User: The target is KhpA, a bacterial RNA-binding protein, possibly just one domain of it: MNELRELIEYIVKALVDNPEKVEVKEIAGEKSIIYELKVGEGDLGKVIGKEGRTAKAVRTIITAAAMKQGKRTVLEILE

The starting binder is a nanobody: QVQLQESGGGSVQAGGSLRLSCVASGSKLKFYIMDWYRQAPGKQRELVAGIDYNGYTIYGDFVKGRFTISRDNAKNTVYLQMDSLKPEDTAVYYCAAVGRINGTTLEEYWGHGTQVTVSS

Structure prediction before any mutation:
Amino acid sequence: MNELRELIEYIVKALVDNPEKVEVKEIAGEKSIIYELKVGEGDLGKVIGKEGRTAKAVRTIITAAAMKQGKRTVLEILE
Amino acid sequence: QVQLQESGGGSVQAGGSLRLSCVASGSKLKFYIMDWYRQAPGKQRELVAGIDYNGYTIYGDFVKGRFTISRDNAKNTVYLQMDSLKPEDTAVYYCAAVGRINGTTLEEYWGHGTQVTVSS
């Protein structure tokens, strides 16, 4: 159904120790989508990465994919 | 209701600079995703730059480091610094804000636009 939500889940589950606790919630508007990402205890650092580099890479990929669909997206990583 | 007012557009020669401002009223910008879009005649509106409420920024591929988005939450204003302007940057530039109403519904707000014209 939502290829972008599934893409985020796929990438994040590959990064964390507790993939079964990965949750991605989609909040959609007309031209914008916010994805809320929640991960298991202890996995936040694996998604963010050293100096935030991992999170930046994930956001870059998701942004590029969404722009091909004409959508403005934001990935919110919940603590 | 959020209202957005752009300013700072105008005419410049290629290689010049402009600073666009977007002042918000009706709510605090710190709660919003703020974007600049542009639309040239006969073309679709395209994302120029965006900044979210965590300060994370994105830019359209055509920007190539020439533009910088920033926000001043105390002044409820978002800026777009445009340097090394090219004739293909000629467009109407729109400020947009995206926020949540109830945590489950998004509201999207747009300004009226400001004209930027870059002559060769």

Where does it sit?

Expert: It covers the target's strands around K25 to E36 and R72 to E76, the G29 to K31 loop, and a helix face bearing R59, T60, T63 and M67. Numbering is sequential along each chain, not an antibody scheme. Every structure and binding outcome here comes from computation, not experiment.

User: Binder I58, in CDR2, rests against target T63 and R72. Does I58->R improve or worsen binding?

Expert: It worsens predicted binding sharply, so the start remains the reference, meaning the best design so far. No reliable pose emerges, perhaps because target R72 repels the added positive charge.

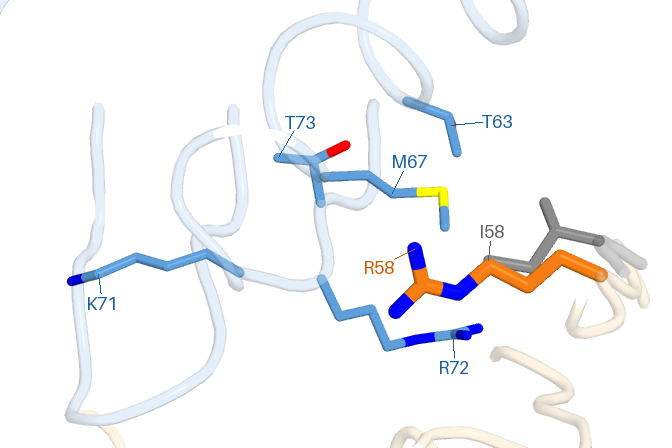
I58->R with target T63, M67, K71, R72 and T73, showing the old side chain in gray, the new in orange and target residues in blue. Each close-up shows one of several predicted models, with close polar atoms joined by dashes; the description keeps to bonds found in a majority of the models.

User: Y32 in CDR1 and N54 in CDR2 lack steady contacts, while Y56 in CDR2 touches target R59. Do Y32->H, N54->F and Y56->L leave affinity intact?

Expert: Predicted affinity actually rises greatly, and this becomes the reference. H32 meets target I34 and V74 and hydrogen-bonds to E76. F54 lies against target R59, V74 and E76, and L56 against R59, T60 and T63. Binder K30 also gains a salt bridge to target E76. Broader coverage of strands and helix probably helps, though no single edit can take the credit.

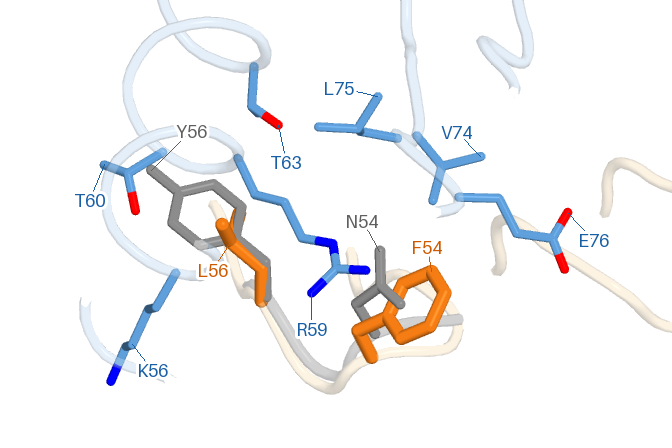
Y56->L and N54->F with target K56, R59, T60, T63 and V74 to E76, the old binder overlaid on the new pose.

User: T105, in CDR3, has no lasting contact. By your best estimate, does T105->E strengthen, weaken or preserve binding?

Expert: It strengthens it, by this prediction, and joins the reference. E105 only grazes target I27, but binder G103 gains a backbone hydrogen bond to target K25. The acid may help settle the loop near that lysine.

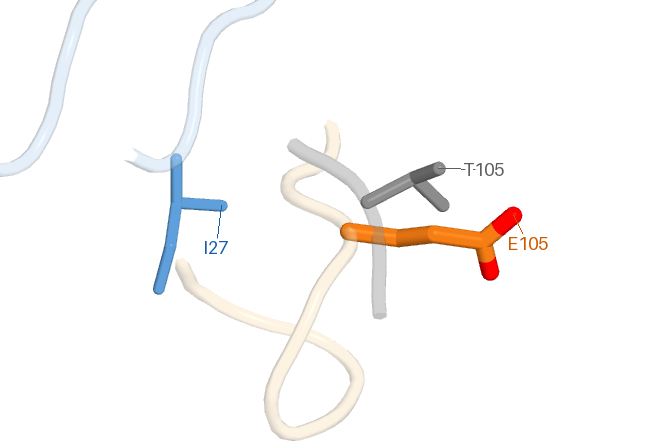
T105->E beside target I27.

User: I51 in CDR2 brushes target R72, I58 touches target M67 and R72, and E108 in CDR3 hydrogen-bonds to the backbone of target E30, K31 and S32. Your verdict on I51->V, I58->R and E108->D: tighter, looser or the same?

Expert: Much looser, as modelled. V51 loses contact, R58 puts positive charge beside target R72, and D108 loses the hydrogen bonds while staying near acidic target E30. Repulsion and aspartate's shorter reach may both contribute.

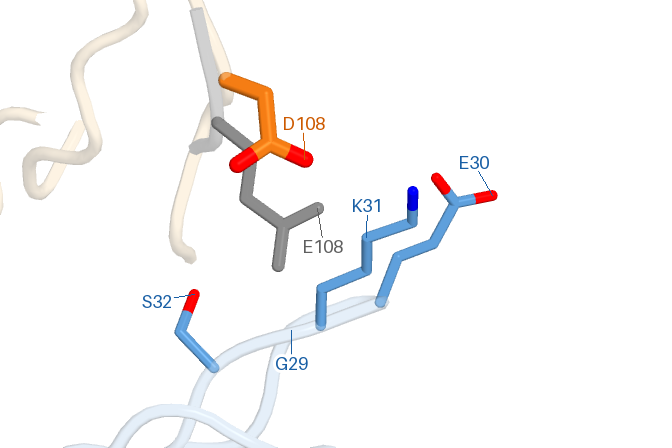
E108->D with target G29, E30, K31 and S32.

User: H32 contacts target I34, V74 and E76, and D52 in CDR2 touches target V74. Do H32->N and D52->V improve or worsen binding?

Expert: They worsen predicted binding greatly. N32 keeps target I34 and E76 but loses V74, which binder V52 still touches. L56 leaves target T60 and T63. Losing the ring or the acid may shift how the binder sits.

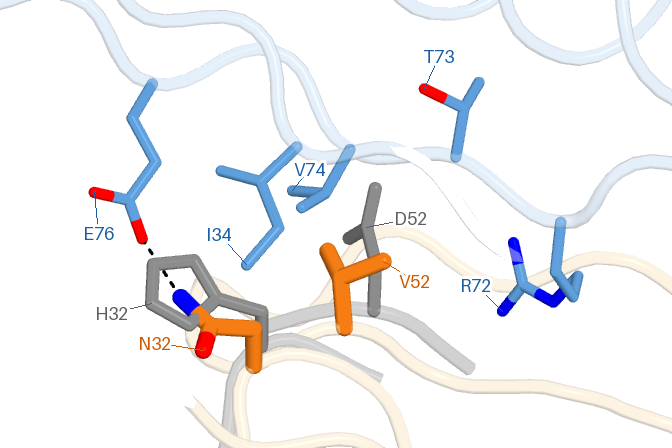
H32->N and D52->V with target I34, R72, T73, V74 and E76.

User: L106, in CDR3, nestles among target I27, A28, G29, S32 and I34. Does L106->Y leave affinity intact?

Expert: No, computed affinity drops. Y106 keeps target I27 and I34 and hydrogen-bonds to E36, but loses the other three. Leucine seems to fit this corner better than a long aromatic group.

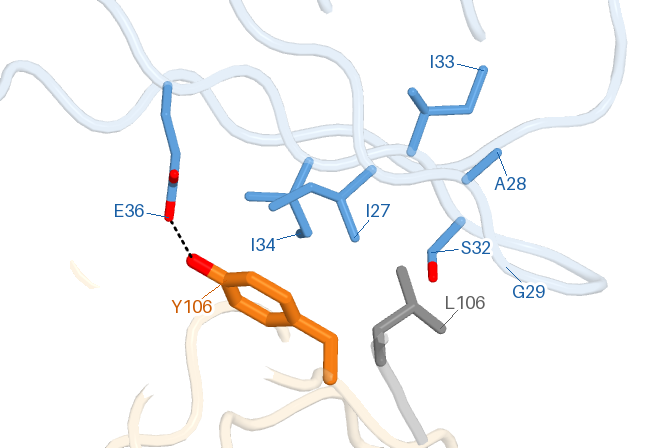
L106->Y with target I27 to G29, S32 to I34, and E36.

User: G50 in CDR2 grazes target R72, and L56 touches target T60 and T63. R100 in CDR3 touches target I27 and pairs with E36. What is your estimate for G50->P, L56->V and R100->N?

Expert: They weaken binding, by this prediction. P50 meets target R72, V56 target R59 and T63, and N100 target I34. The salt bridge to target E36 disappears, as do two of binder E108's backbone contacts. The cost may be spread across several sites.

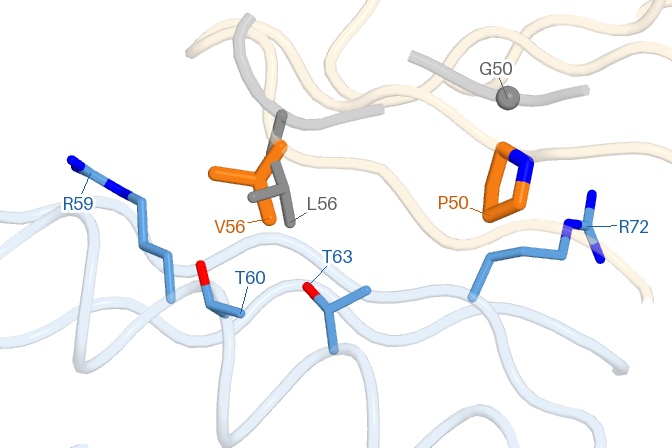
L56->V and G50->P with target R59, T60, T63 and R72.

User: I51 lightly touches target R72, and T104 in CDR3 skims target K25 and I27. Are I51->P and T104->I tighter, looser or the same?

Expert: Far looser, in the prediction. P51 still brushes target R72, I104 skims only target I27, and binder G103 loses its bond to target K25. Proline may distort the base of CDR2, and isoleucine offers lysine no polar partner.

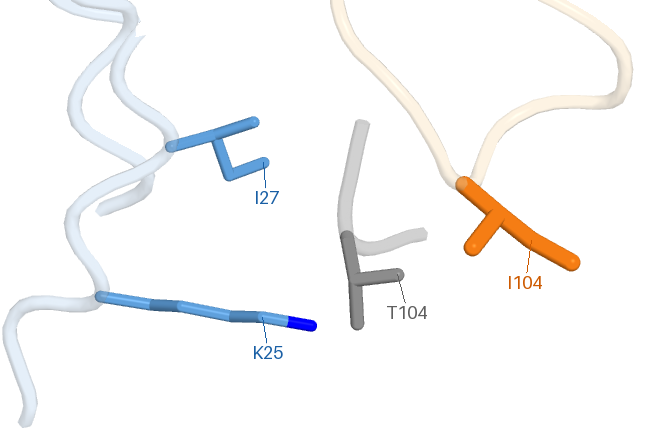
T104->I with target K25 and I27.

User: Binder K30, in CDR1, forms a salt bridge with target E76. Does K30->G improve or worsen binding?

Expert: It worsens predicted binding. G30 makes no stable contact. Binder R100 picks up a bridge to target E76, but apparently that does not make up for the lysine.

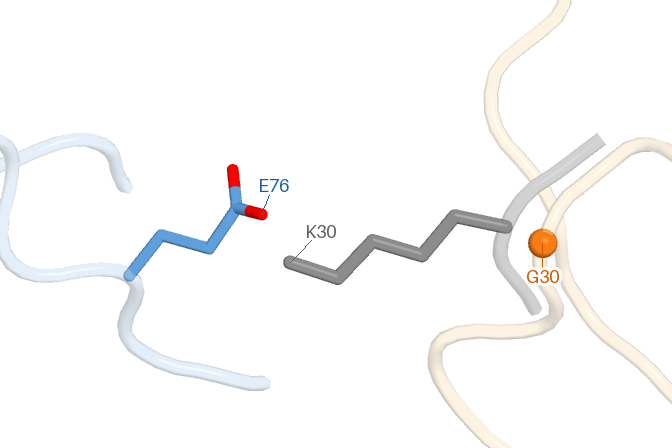
K30->G beside target E76.

User: D35 in CDR1 forms a salt bridge with target R72, and F54 covers target R59, V74 and E76. Do D35->Y and F54->Q leave affinity intact?

Expert: No, predicted affinity falls steeply, and the binder has no dependable placement. Removing both a charge pair and a hydrophobic contact is a plausible cause.

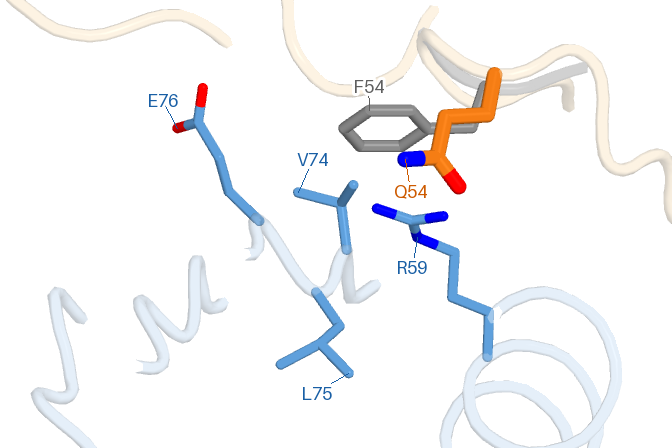
F54->Q overlaid on the earlier pose, with target R59, V74, L75 and E76.

User: F54 has those same contacts, and L56 sits on target T60 and T63. Would F54->Y and L56->F strengthen, weaken or preserve binding?

Expert: They weaken it greatly, by this computed estimate. Y54 hydrogen-bonds to target E76 but leaves R59 and V74, while F56 spreads over target K56, R59, T60 and T63. Binder I33, I58 and G103 each lose a contact, suggesting that the extra bulk displaces the binder.

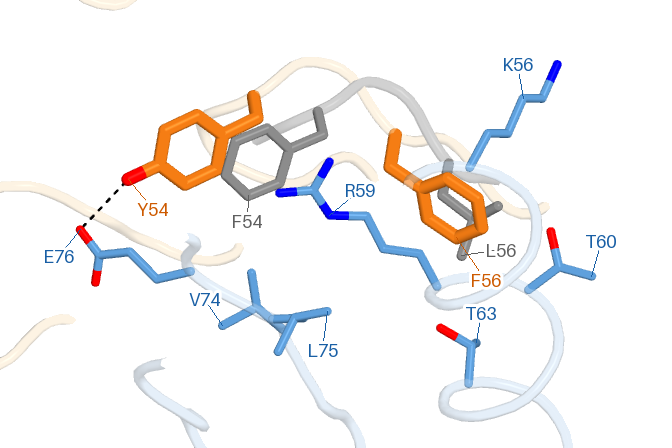
L56->F and F54->Y with target K56, R59, T60, T63 and V74 to E76.

User: D35 pairs with target R72, and T104 skims target K25 and I27. What is the verdict on D35->L and T104->M?

Expert: Much looser binding is predicted, with no trustworthy pose. Both designs that replace D35 end this way, which points to its salt bridge, although neither isolates it.

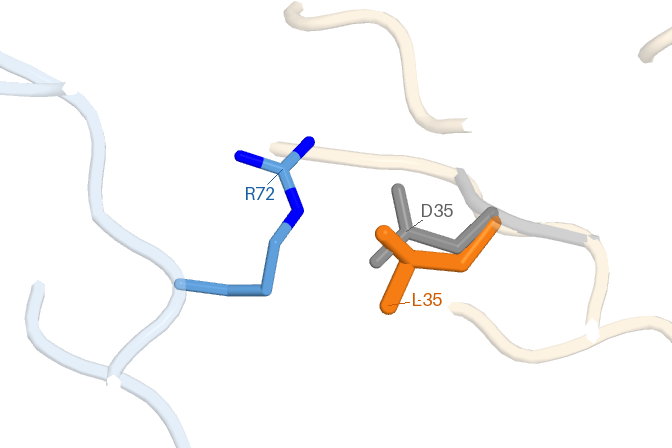
D35->L overlaid on the earlier pose, with target R72.

User: In CDR3, G103 bonds through backbone to target K25, which T104 only brushes. Do G103->P and T104->D improve or worsen binding?

Expert: They improve predicted binding, and both enter the reference. P103 keeps the hydrogen bond, and D104 forms a salt bridge with target K25. Framework L47 also reaches target M67. The charge pair probably helps, and proline may steady the loop.

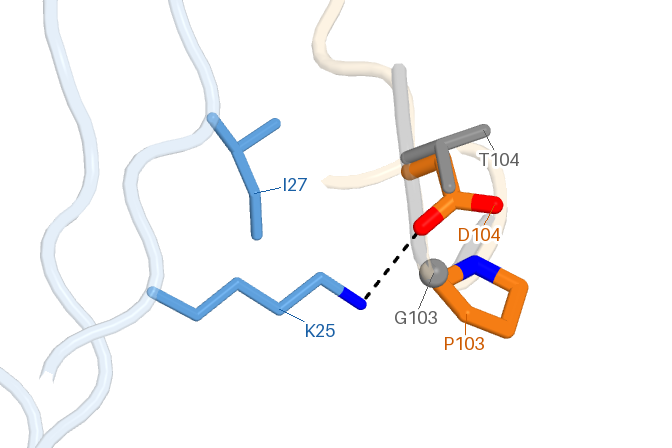
G103->P and T104->D with target K25 and I27.

User: I58 lies against target M67 and R72, and D104 pairs with target K25. Do I58->G and D104->E leave affinity intact?

Expert: No, modelled affinity drops. E104 keeps the bridge, while G58 scarcely reaches target M67. Lost isoleucine packing is therefore the likelier cause.

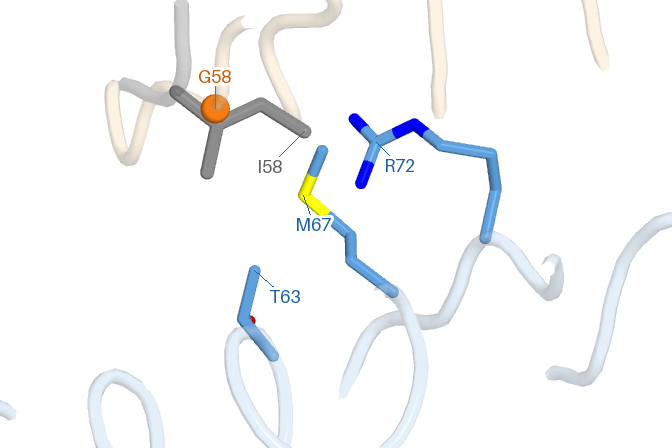
I58->G with target T63, M67 and R72.

User: Binder K30 pairs with target E76, and binder F31 has no regular contact. What is your estimate for K30->R and F31->V?

Expert: They roughly preserve predicted binding, and the reference is unchanged. R30 keeps the salt bridge, and V31 stays off the target. Either positive side chain seems to serve.

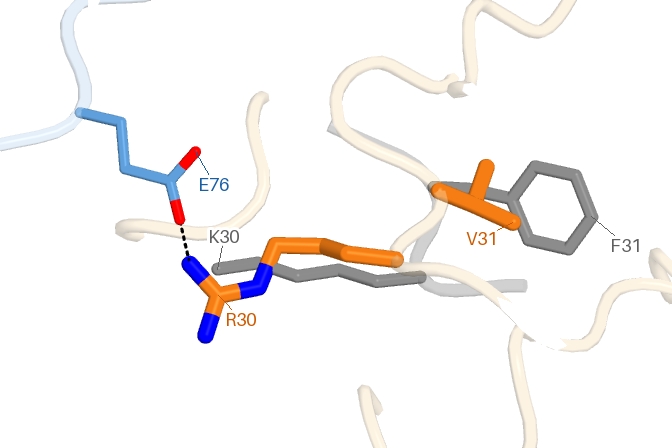
K30->R and F31->V with target E76.

User: G99, in CDR3, makes no steady contact. Is G99->V tighter, looser or the same?

Expert: Looser, as computed. V99 makes none either, so the contacts do not explain it. The loop may need glycine's backbone freedom.

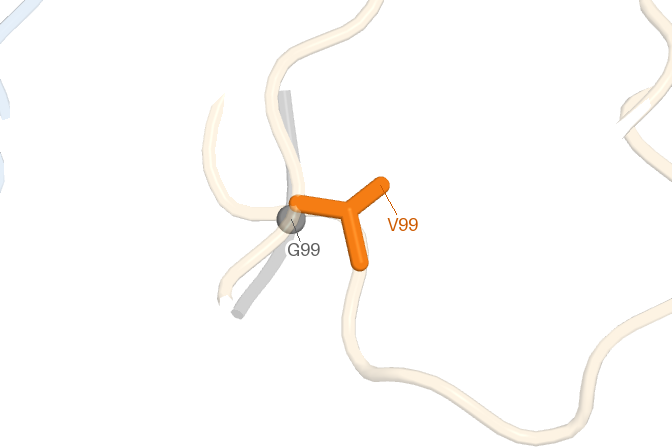
G99->V, with no target residue near enough to draw.

User: G50 grazes target R72, L56 covers target R59, T60 and T63, and V98 in CDR3 touches target S32. Do G50->R, L56->T and V98->A improve or worsen binding?

Expert: They worsen predicted binding. R50 hydrogen-bonds to the backbone of target K71 but presses against positive R72. T56 keeps only target R59, and A98 touches target R72. Repulsion and thinner helix coverage at position 56 may outweigh the new bond.

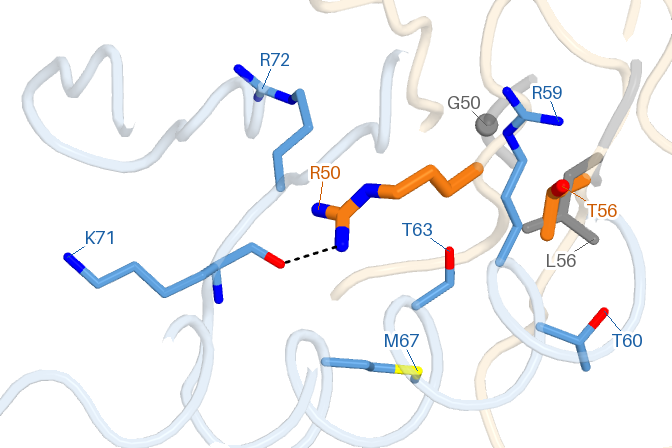
L56->T and G50->R with target R59, T60, T63, M67, K71 and R72.

User: L29 in CDR1 has no stable contact, and R100 forms a salt bridge with target E36. Do L29->G and R100->Q leave affinity intact?

Expert: Predicted affinity actually increases, making this the reference. Q100 hydrogen-bonds to target E36, binder G29 stays off the target, and H32 loses its bond to target E76. These contacts do not explain the gain; a change in loop shape might.

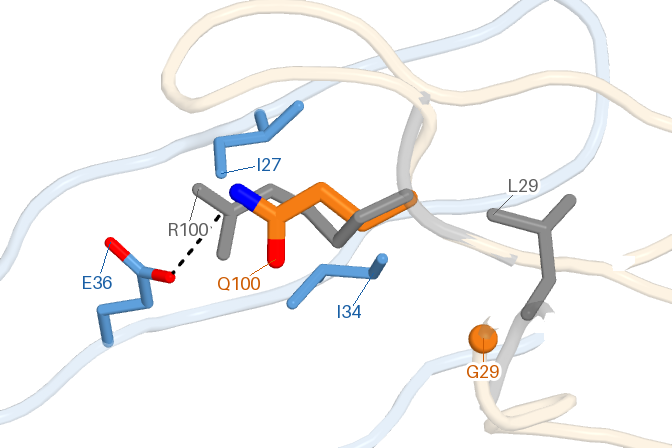
R100->Q and L29->G with target I27, I34 and E36.

User: D52 touches target V74, and L106 sits among target I27, A28, G29, I33 and I34. Would D52->A and L106->F strengthen, weaken or preserve binding?

Expert: They weaken it severely, by this prediction, leaving no credible pose. A ring at 106 may fit poorly, as tyrosine suggests, but losing D52 could matter too.

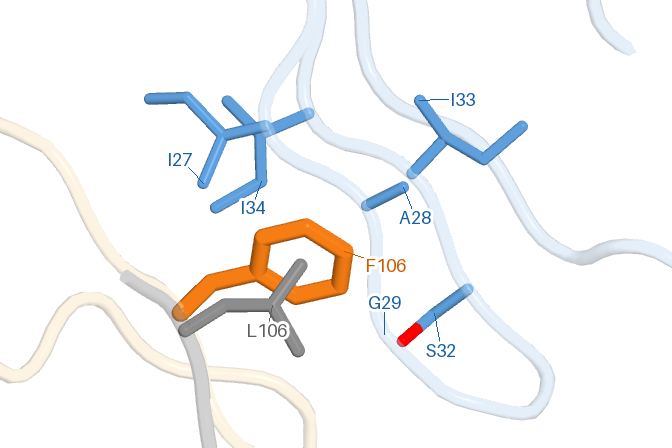
L106->F overlaid on the earlier pose, with target I27 to G29 and S32 to I34.

User: Which design is best overall?

Expert: The one carrying L29->G, Y32->H, N54->F, Y56->L, R100->Q, G103->P, T104->D and T105->E. Its interface is modelled with confidence, and its predicted binding is far better than the start's.

Its sequence is: QVQLQESGGGSVQAGGSLRLSCVASGSKGKFHIMDWYRQAPGKQRELVAGIDYFGLTIYGDFVKGRFTISRDNAKNTVYLQMDSLKPEDTAVYYCAAVGQINPDELEEYWGHGTQVTVSS

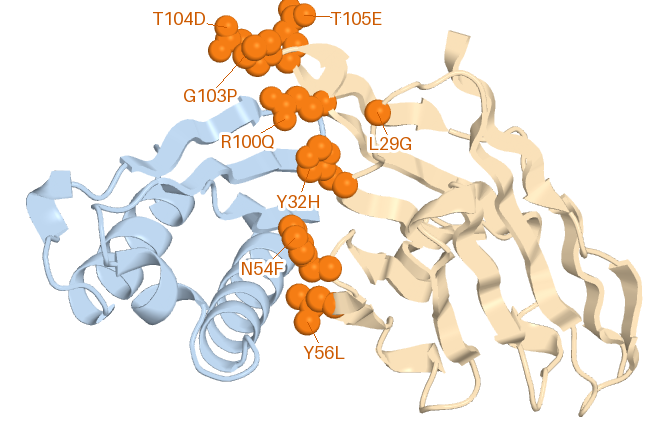
The final complex, with the target pale blue, the binder pale orange and side chains that differ from the start as orange spheres.

User: What does this target want from a binder?

Expert: The predictions favor closely fitted packing. Binder H32, I33, D52 and F54 gather around target V74, L56 and I58 lie along the helix, and L106 sits by target I27 and I34. Medium aliphatic side chains appear to suit 56, 58 and 106, while rings suit 32 and 54.

They also favor matched polar partners: binder D35 for target R72, an acid at 104 for target K25, and lysine or arginine at 30 for target E76. Glutamate helps at 105, and at 108 it reaches the target loop's backbone. Neutral Q100 seems sufficient for target E36.

They disfavor arginine near target R72, aromatics at 106, glycine at 30 or 58, valine at 99, proline at 51, and replacing binder D35 or D52. The evidence is firmest for I58->R, L106->Y, K30->G and G99->V, each tried alone; the other warnings are inferred from combined edits.